# Shaping a minibinder for Ideonella excinuclease ABC subunit A

The target was Ideonella excinuclease ABC subunit A, or possibly one domain of it: MKSTKHSLIAVALMALSVAAAAKNVPTYVPWDSVVSDLKQEGTLQGIELRFGSASAQGLTIKSSTTLQHKEIPFPEPTRQAPSDEALCQKALKQVLIRAVEQARREGANAVVGVVSQVAQHRLDSPANAQCRSGLSGAVAGVSIQFAVLP

The starting design was an 81-residue minibinder: MSEEVKKFKKLLEKWEKELKKKVKKRQKNPEKNKIIFAEIGAAVAYILSKAIKNPEKVPEEVEEVKEDMEEFVEELLEKYP

Folding the sequences together gives this model.
């Protein structure tokens, strides 16, 4: 029940963020840094992630969707201001956690063709993700496809 | 510091006060309250630092920043029930 409440509120907050992110600047982080965090946490168990639109070629796609998350600058109690990259990293992590959770619900074992997509801002890169950063946060968004790998 | 950033700083301080009052009404645990207050202050400092470096964005993003601060406080209240 508490996890469900957080998920619903996060979805509502993301909707408000999308409109604002159209005015923000791009921030780039490597997919590998986000994936490394998720692997250490065991979040990816049983689910493969493949980045770049080419990674979906030749696969049977169950479904596709877009996901996004806004990370507002809420640093640890250390009072250090997070960089745009740190906020982007956290936002991407949350988006990929949600992608993996949805893959499991749909009976998929892979999330493929992952590209960065926030409103009209798209980055199709197998190596790097793009966030949109502003005065008060970063927005990560992805276009993703769910597949069952052989 | 530019005139626009000085006005924005006053707005941030006004919003900070309003949000702290909201937190005080809804969070009765003094230790959790203190943590939430500290996080609100850190967010204000971050936003002001960004505004000082990017003053041209202040007029464009004032309303978005207000909404983000309100969302932030709601998330904090849920994180510390």

The site consisted mostly of loops. One target loop presented I72, P73, F74 and P75, then ran through A81 and P82 toward helical D84 and L87. Another carried G134, L135 and S136, and K70 stood on a nearby strand. The binder met this mix of nonpolar surface, backbone and charge with its second and third helices.

All structures here were modeled, and the effects on binding are computed estimates that were not tested experimentally. Each step was made from, and compared with, the best design so far, called the parent.

## Around target L135 and D84

Step 1, K57L, was predicted to weaken binding. The lysine, on binder helix 3, had rested against target L135, while the shorter leucine hardly reached it. The binder shifted: its E61 gained contact with target K23 but lost a hydrogen bond to the L135 backbone, and its V65 left target S136. In this setting, a more hydrophobic side chain did not bring closer packing.

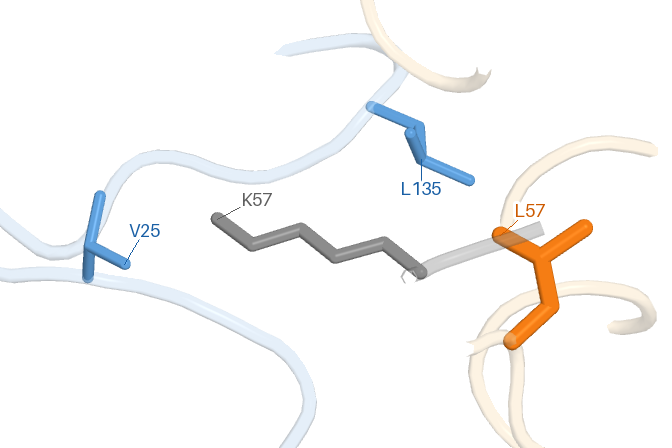
K57L beside target V25 and L135, with the old side chain in gray, the new one in orange and target residues in blue. The close-ups each come from a single predicted structure, whose polar contacts are dashed; the discussion ignores those that don't recur across predictions.

Step 2 paired K50A with E71D, and predicted affinity fell. From helix 2, binder K50 had formed a salt bridge with target D84 and a hydrogen bond to the backbone of G134. Alanine, with no charged tip, kept only the contact with target L135. On helix 3, D71 lost the glutamate's faint contact with target K70, and the binder moved. Losing the lysine's polar bonds was the likelier cost, though the changes were not separated.

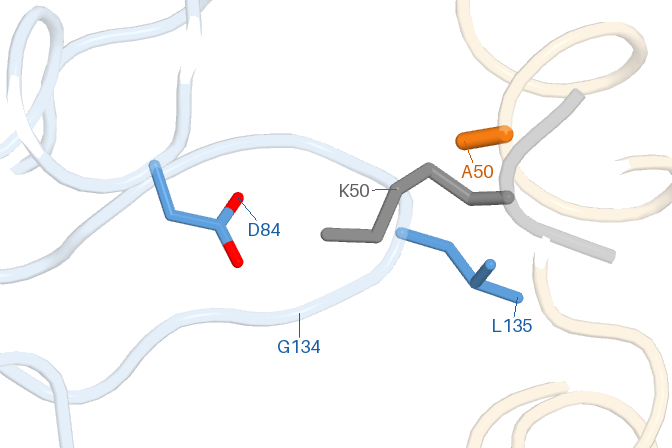
K50A with target D84, G134 and L135.

## Facing target P73 and K70

In step 3, A43K and Y46F together were expected to hurt badly. Both sat on helix 2. Binder Y46 had nestled among target P73, A81, P82 and L87 and hydrogen-bonded to D84, while A43 only grazed P73. The variant could not be placed reliably, so its contacts were unknown. Removing the tyrosine hydroxyl could have mattered, as could putting a charge beside a nonpolar proline.

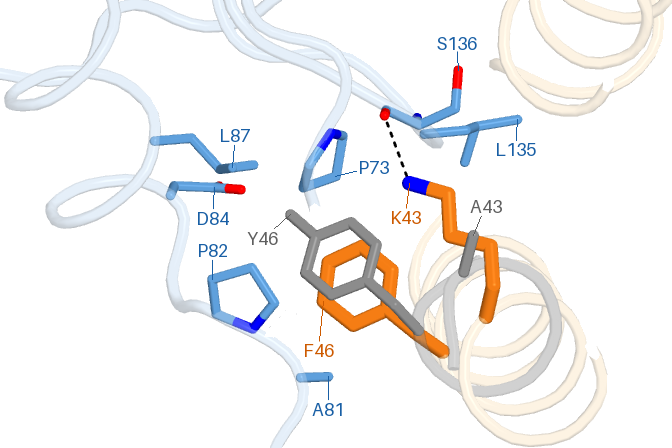
Y46F and A43K among target residues including P73, P82, D84 and L87.

Step 4 made three changes on helix 3, E64R, D68V and E75R, and predicted affinity dropped steeply. Binder D68 had made a salt bridge with target K70 and a hydrogen bond with S136, neither of which a valine side chain can form. Binder E64 had been marginal to the interface, and E75 had no lasting contact. No dependable binding arrangement emerged. Trading away three acidic residues plausibly made this helix a poorer partner for the target's lysine.

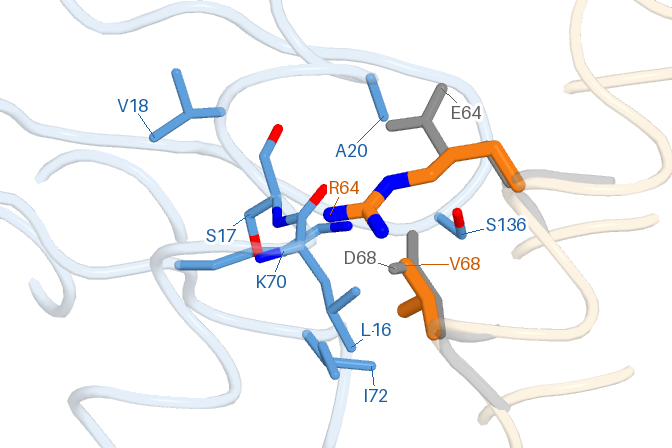
D68V and E64R, overlaid on the parent's pose, with target residues including A20, K70, I72 and S136.

Y46I and E64R, in step 5, also underperformed by a wide margin in silico. The model did not settle on a position for the binder. Isoleucine lacks both the broad ring that had lain against the target's prolines and the hydroxyl suited to D84. That offered a plausible explanation, although the accompanying arginine prevented a clean assignment.

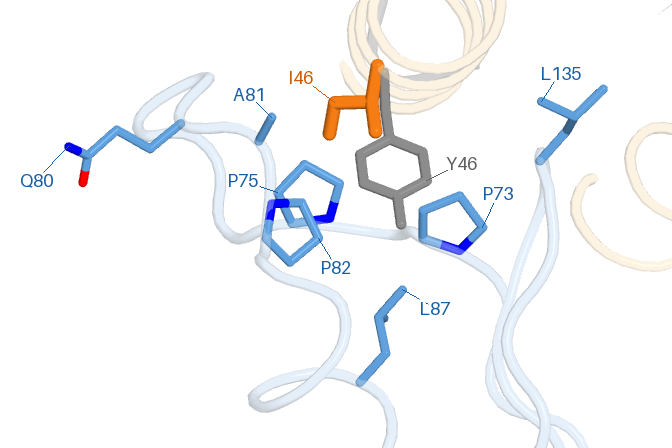
Y46I, overlaid on the parent's pose, with target residues including P73, A81, P82 and L87.

Step 6 tried D68R alone, which was predicted to weaken binding greatly. A short, negative partner for target K70 and S136 became a long, positive one, and the modeled complex became uncertain. Here the loss belonged to a single position, probably because attraction to K70 gave way to repulsion.

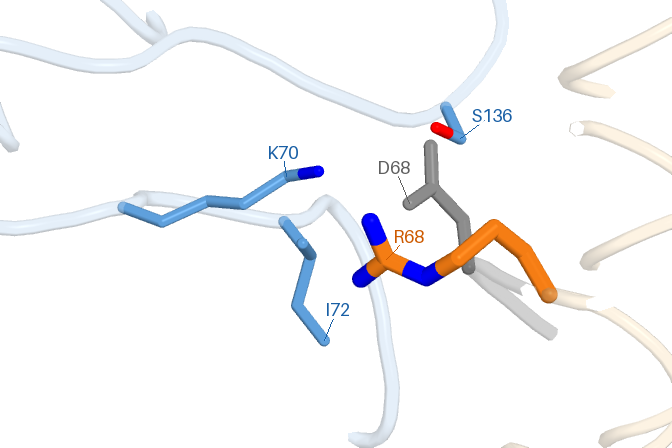
D68R with target K70, I72 and S136.

## Along the target's G134–S136 loop

With K50R and E78I in step 7, predicted affinity fell. Binder R50 kept the lysine's interactions with target D84, G134 and L135, and added a hydrogen bond to the L135 backbone. Position 78, on helix 3, made no stable contact before or after. However, the binder shifted, parting its V65 from target S136 and its F72 from target I72. Packing lost elsewhere may have outweighed the extra bond.

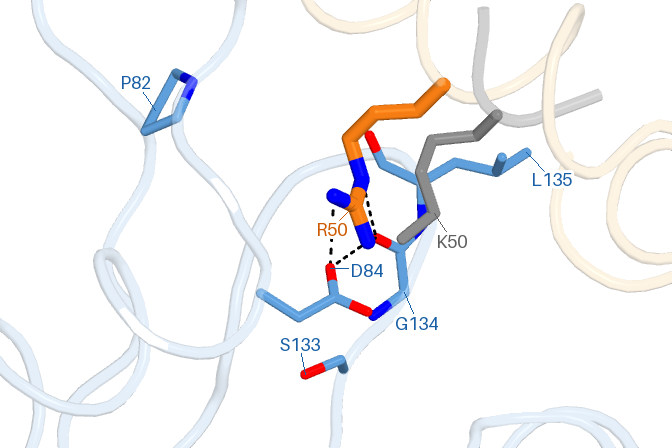
K50R with target P82, D84, S133, G134 and L135.

Step 8 combined K57I, E61R and D68N, and was expected to hurt severely. Binder K57 and E61 had both leaned on target L135, with E61 also bonding to its backbone. Asparagine at 68 preserved aspartate's size and some hydrogen-bonding ability, but not the charge that paired with target K70. The result fitted a need for that charge, though three changes and no trustworthy complex left the cause open.

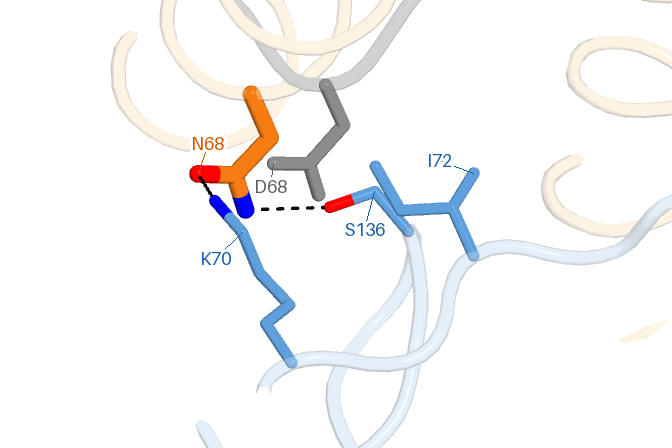
D68N with target K70, I72 and S136.

Step 9, comprising I47Y, E64R and F72L, left predicted affinity about the same, and the parent was kept. On helix 2, Y47 touched target S136 as isoleucine had. On helix 3, L72 held target F74 but let go of I72, which binder E71 picked up, while R64 only skimmed the target. Binder Y46 lost target L87, and binder E39 came near the like-charged target E76. Since E64R was tolerated here, its companions became the stronger suspects in steps 4 and 5.

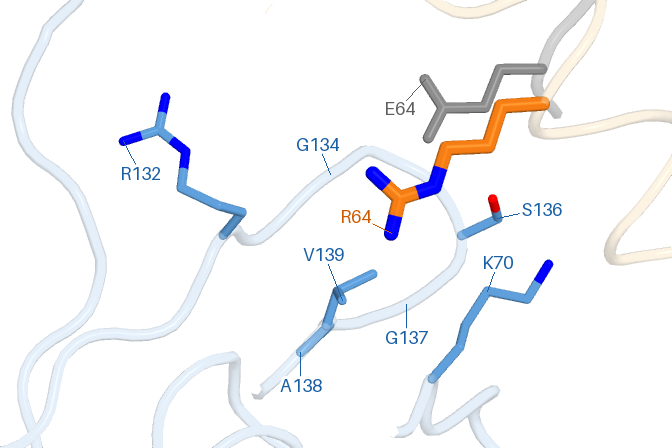
E64R with target residues including K70, S136 and V139.

E61T and D68I followed in step 10, and predicted affinity plunged. These helix 3 changes removed the glutamate that had bonded to the backbone of target L135 and the aspartate that had engaged K70 and S136. New contacts could not be read with confidence, but threonine's short reach and isoleucine's lack of polarity made them unlikely substitutes.

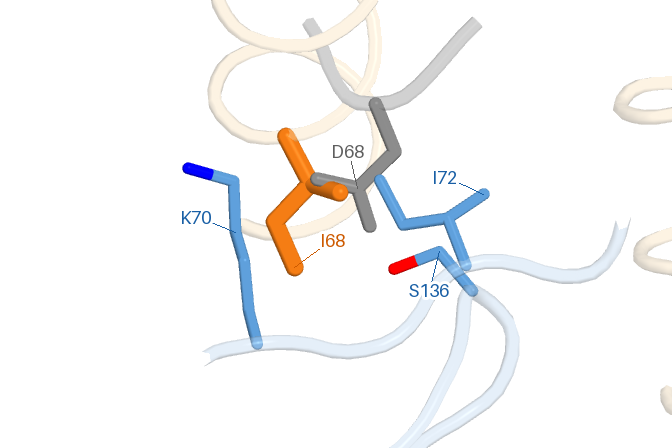
D68I with target K70, I72 and S136.

Step 11 introduced I47W, V58M and E71V, and the design heavily underperformed in silico. Binder I47 had sat against target S136, while V58 and E71 only brushed target L135 and K70, respectively. Tyrosine had been accommodated at 47, so perhaps the larger tryptophan exceeded the available room. Without a reliable placement, the contacts could not settle this.

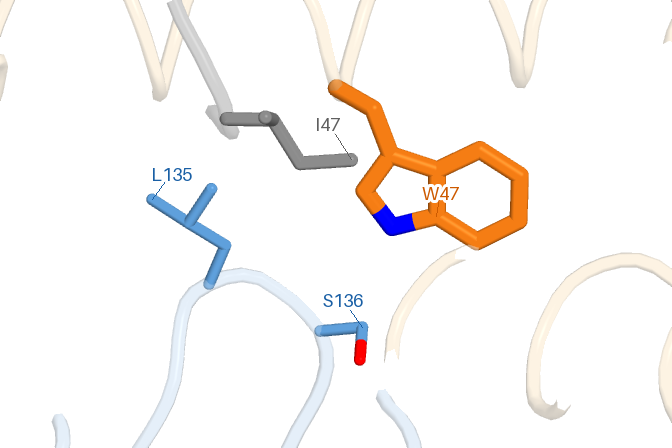
I47W with target L135 and S136.

## Helix 2 and the proline-rich loop

Step 12, A42M with A51Y, was predicted to weaken binding sharply. On helix 2, A42 had lain against target P75, and A51 had just reached target L135. Both replacements were much larger, and the binder found no well-defined position. Crowding at either spot was a possible cause. The starting design was still the parent.

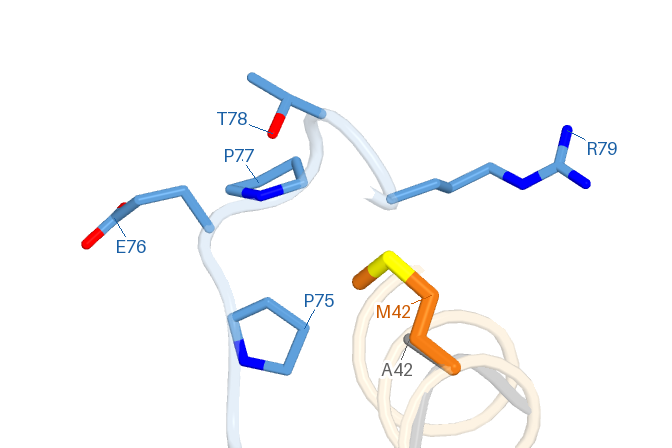
A42M, overlaid on the parent's pose, with target P75 through R79.

Step 13 brought E39H, E78P and K79E, and predicted affinity rose. On helix 2, E39 had lightly touched target F74 and P75, and histidine was just as lightly engaged with P75 and P77. Positions 78 and 79, at the end of helix 3, remained without steady target contacts. The binder resettled, bringing its Y46 and I47 onto target F74, while A42 slipped from target P75 and Y46 from L87. Removing a negative charge near target E76 may have helped, but the contacts singled out none of the changes. All three were carried forward.

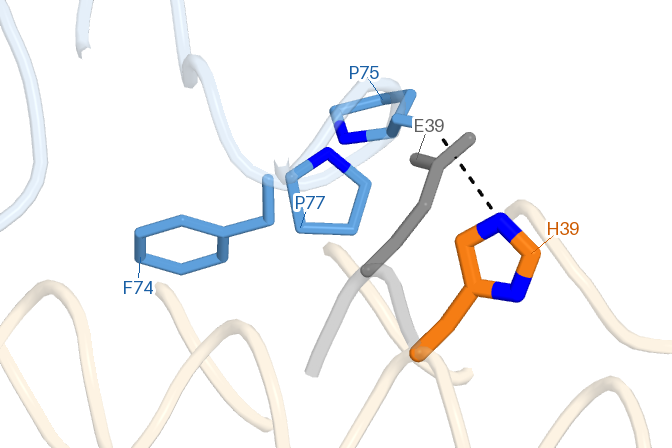
E39H with target F74, P75 and P77.

In step 14, A42Q, A43R and E71D underperformed the new parent in silico. Binder Q42 reached target P75, and R43 exchanged alanine's contact with F74 for I72 and S136, including a hydrogen bond to the S136 backbone. As the binder shifted, its Y46 gained target S136, but both Y46 and I47 left F74, and the shortened D71 lost target I72. Those nonpolar losses may have cost more than the new contacts supplied.

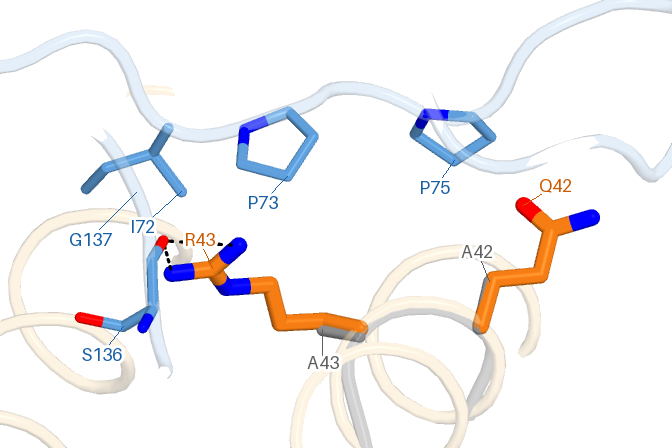
A43R and A42Q, with the old binder overlaid on the new pose, near target I72, P73, P75 and S136.

## The L135 edge and the space between the loops

Step 15 combined K57L with E75K and was expected to help. In this parent, binder K57 touched target L135 and hydrogen-bonded to the backbone of S133. Leucine gave up that bond but settled against both V25 and L135, a suitably nonpolar pair. Binder K75 made no persistent contact, E64 gained a salt bridge with target K23, and Y46 lost target F74. K57L alone had been predicted to hurt in step 1, so the difference could reflect the repositioned parent, E75K or both. The two changes joined the parent.

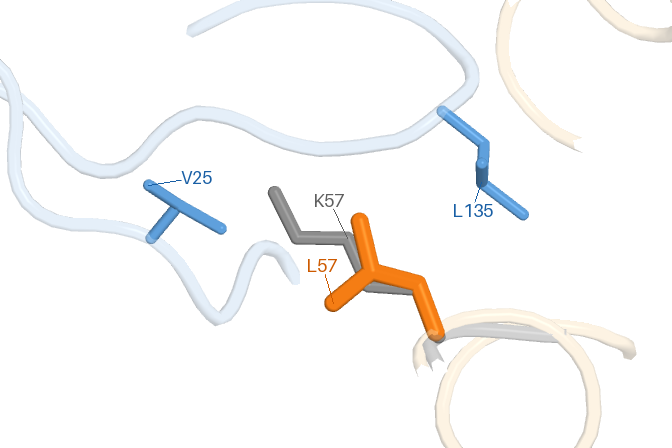
K57L, with the old binder overlaid on the new pose, beside target V25 and L135.

Step 16, A43Y on its own, was predicted to strengthen binding and was kept. Alanine had touched target F74. Tyrosine reached from helix 2 to target I72, P73, P75 and S136, and hydrogen-bonded to the S136 backbone. Binder A42, Y46 and L76 gained contacts with target P75, S136 and F74, respectively, although E64 lost its bridge to K23. The ring apparently suited the prolines while its polar tip reached the other loop. Lysine and arginine had offered length here without an aromatic face, though neither was tried alone.

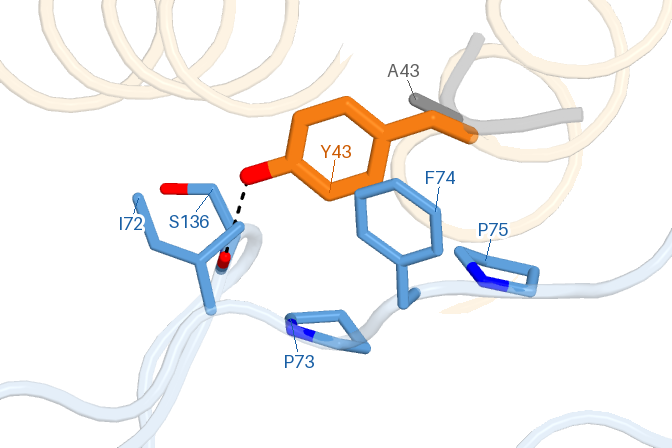
A43Y with target I72, P73, F74, P75 and S136.

## The whole interface

The best design came from step 16 and far outperformed the start in silico. It carried E39H, A43Y, K57L, E75K, E78P and K79E.

Its sequence was: MSEEVKKFKKLLEKWEKELKKKVKKRQKNPEKNKIIFAHIGAYVAYILSKAIKNPELVPEEVEEVKEDMEEFVEKLLPEYP

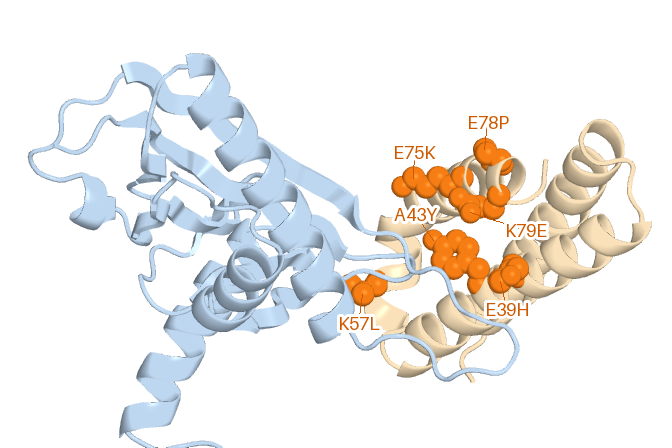
The final complex, with the target in pale blue, the binder in pale orange and side chains that differ from the start as orange spheres.

The predictions favored a binder that answered the target's charges: aspartate at binder position 68 for target K70 and S136, and lysine at 50 for target D84 and the G134 backbone. Every design that replaced D68 had much lower predicted affinity, although only D68R isolated the position. Designs with alanine or arginine at 50 also fell behind, each with a second change.

Against the proline-rich loop, the predictions favored tyrosines at binder positions 43 and 46, with the clearest evidence at 43. In the final model, binder F72 and L76 covered target F74, and H39 hydrogen-bonded to the P75 backbone. Binder F8, I47, L57 and V65 gave target L135 nonpolar surroundings, while E61 bonded to its backbone. Leucine at 57 was favored only in combination with other changes.

The modeled results argued against removing the charge at binder position 68 and, less directly, against replacing Y46 or E61, adding bulk at 42 and 51, or placing tryptophan at 47 or a positive charge at 43. They also cautioned against gaining a hydrogen bond at the expense of packing around target I72 and F74.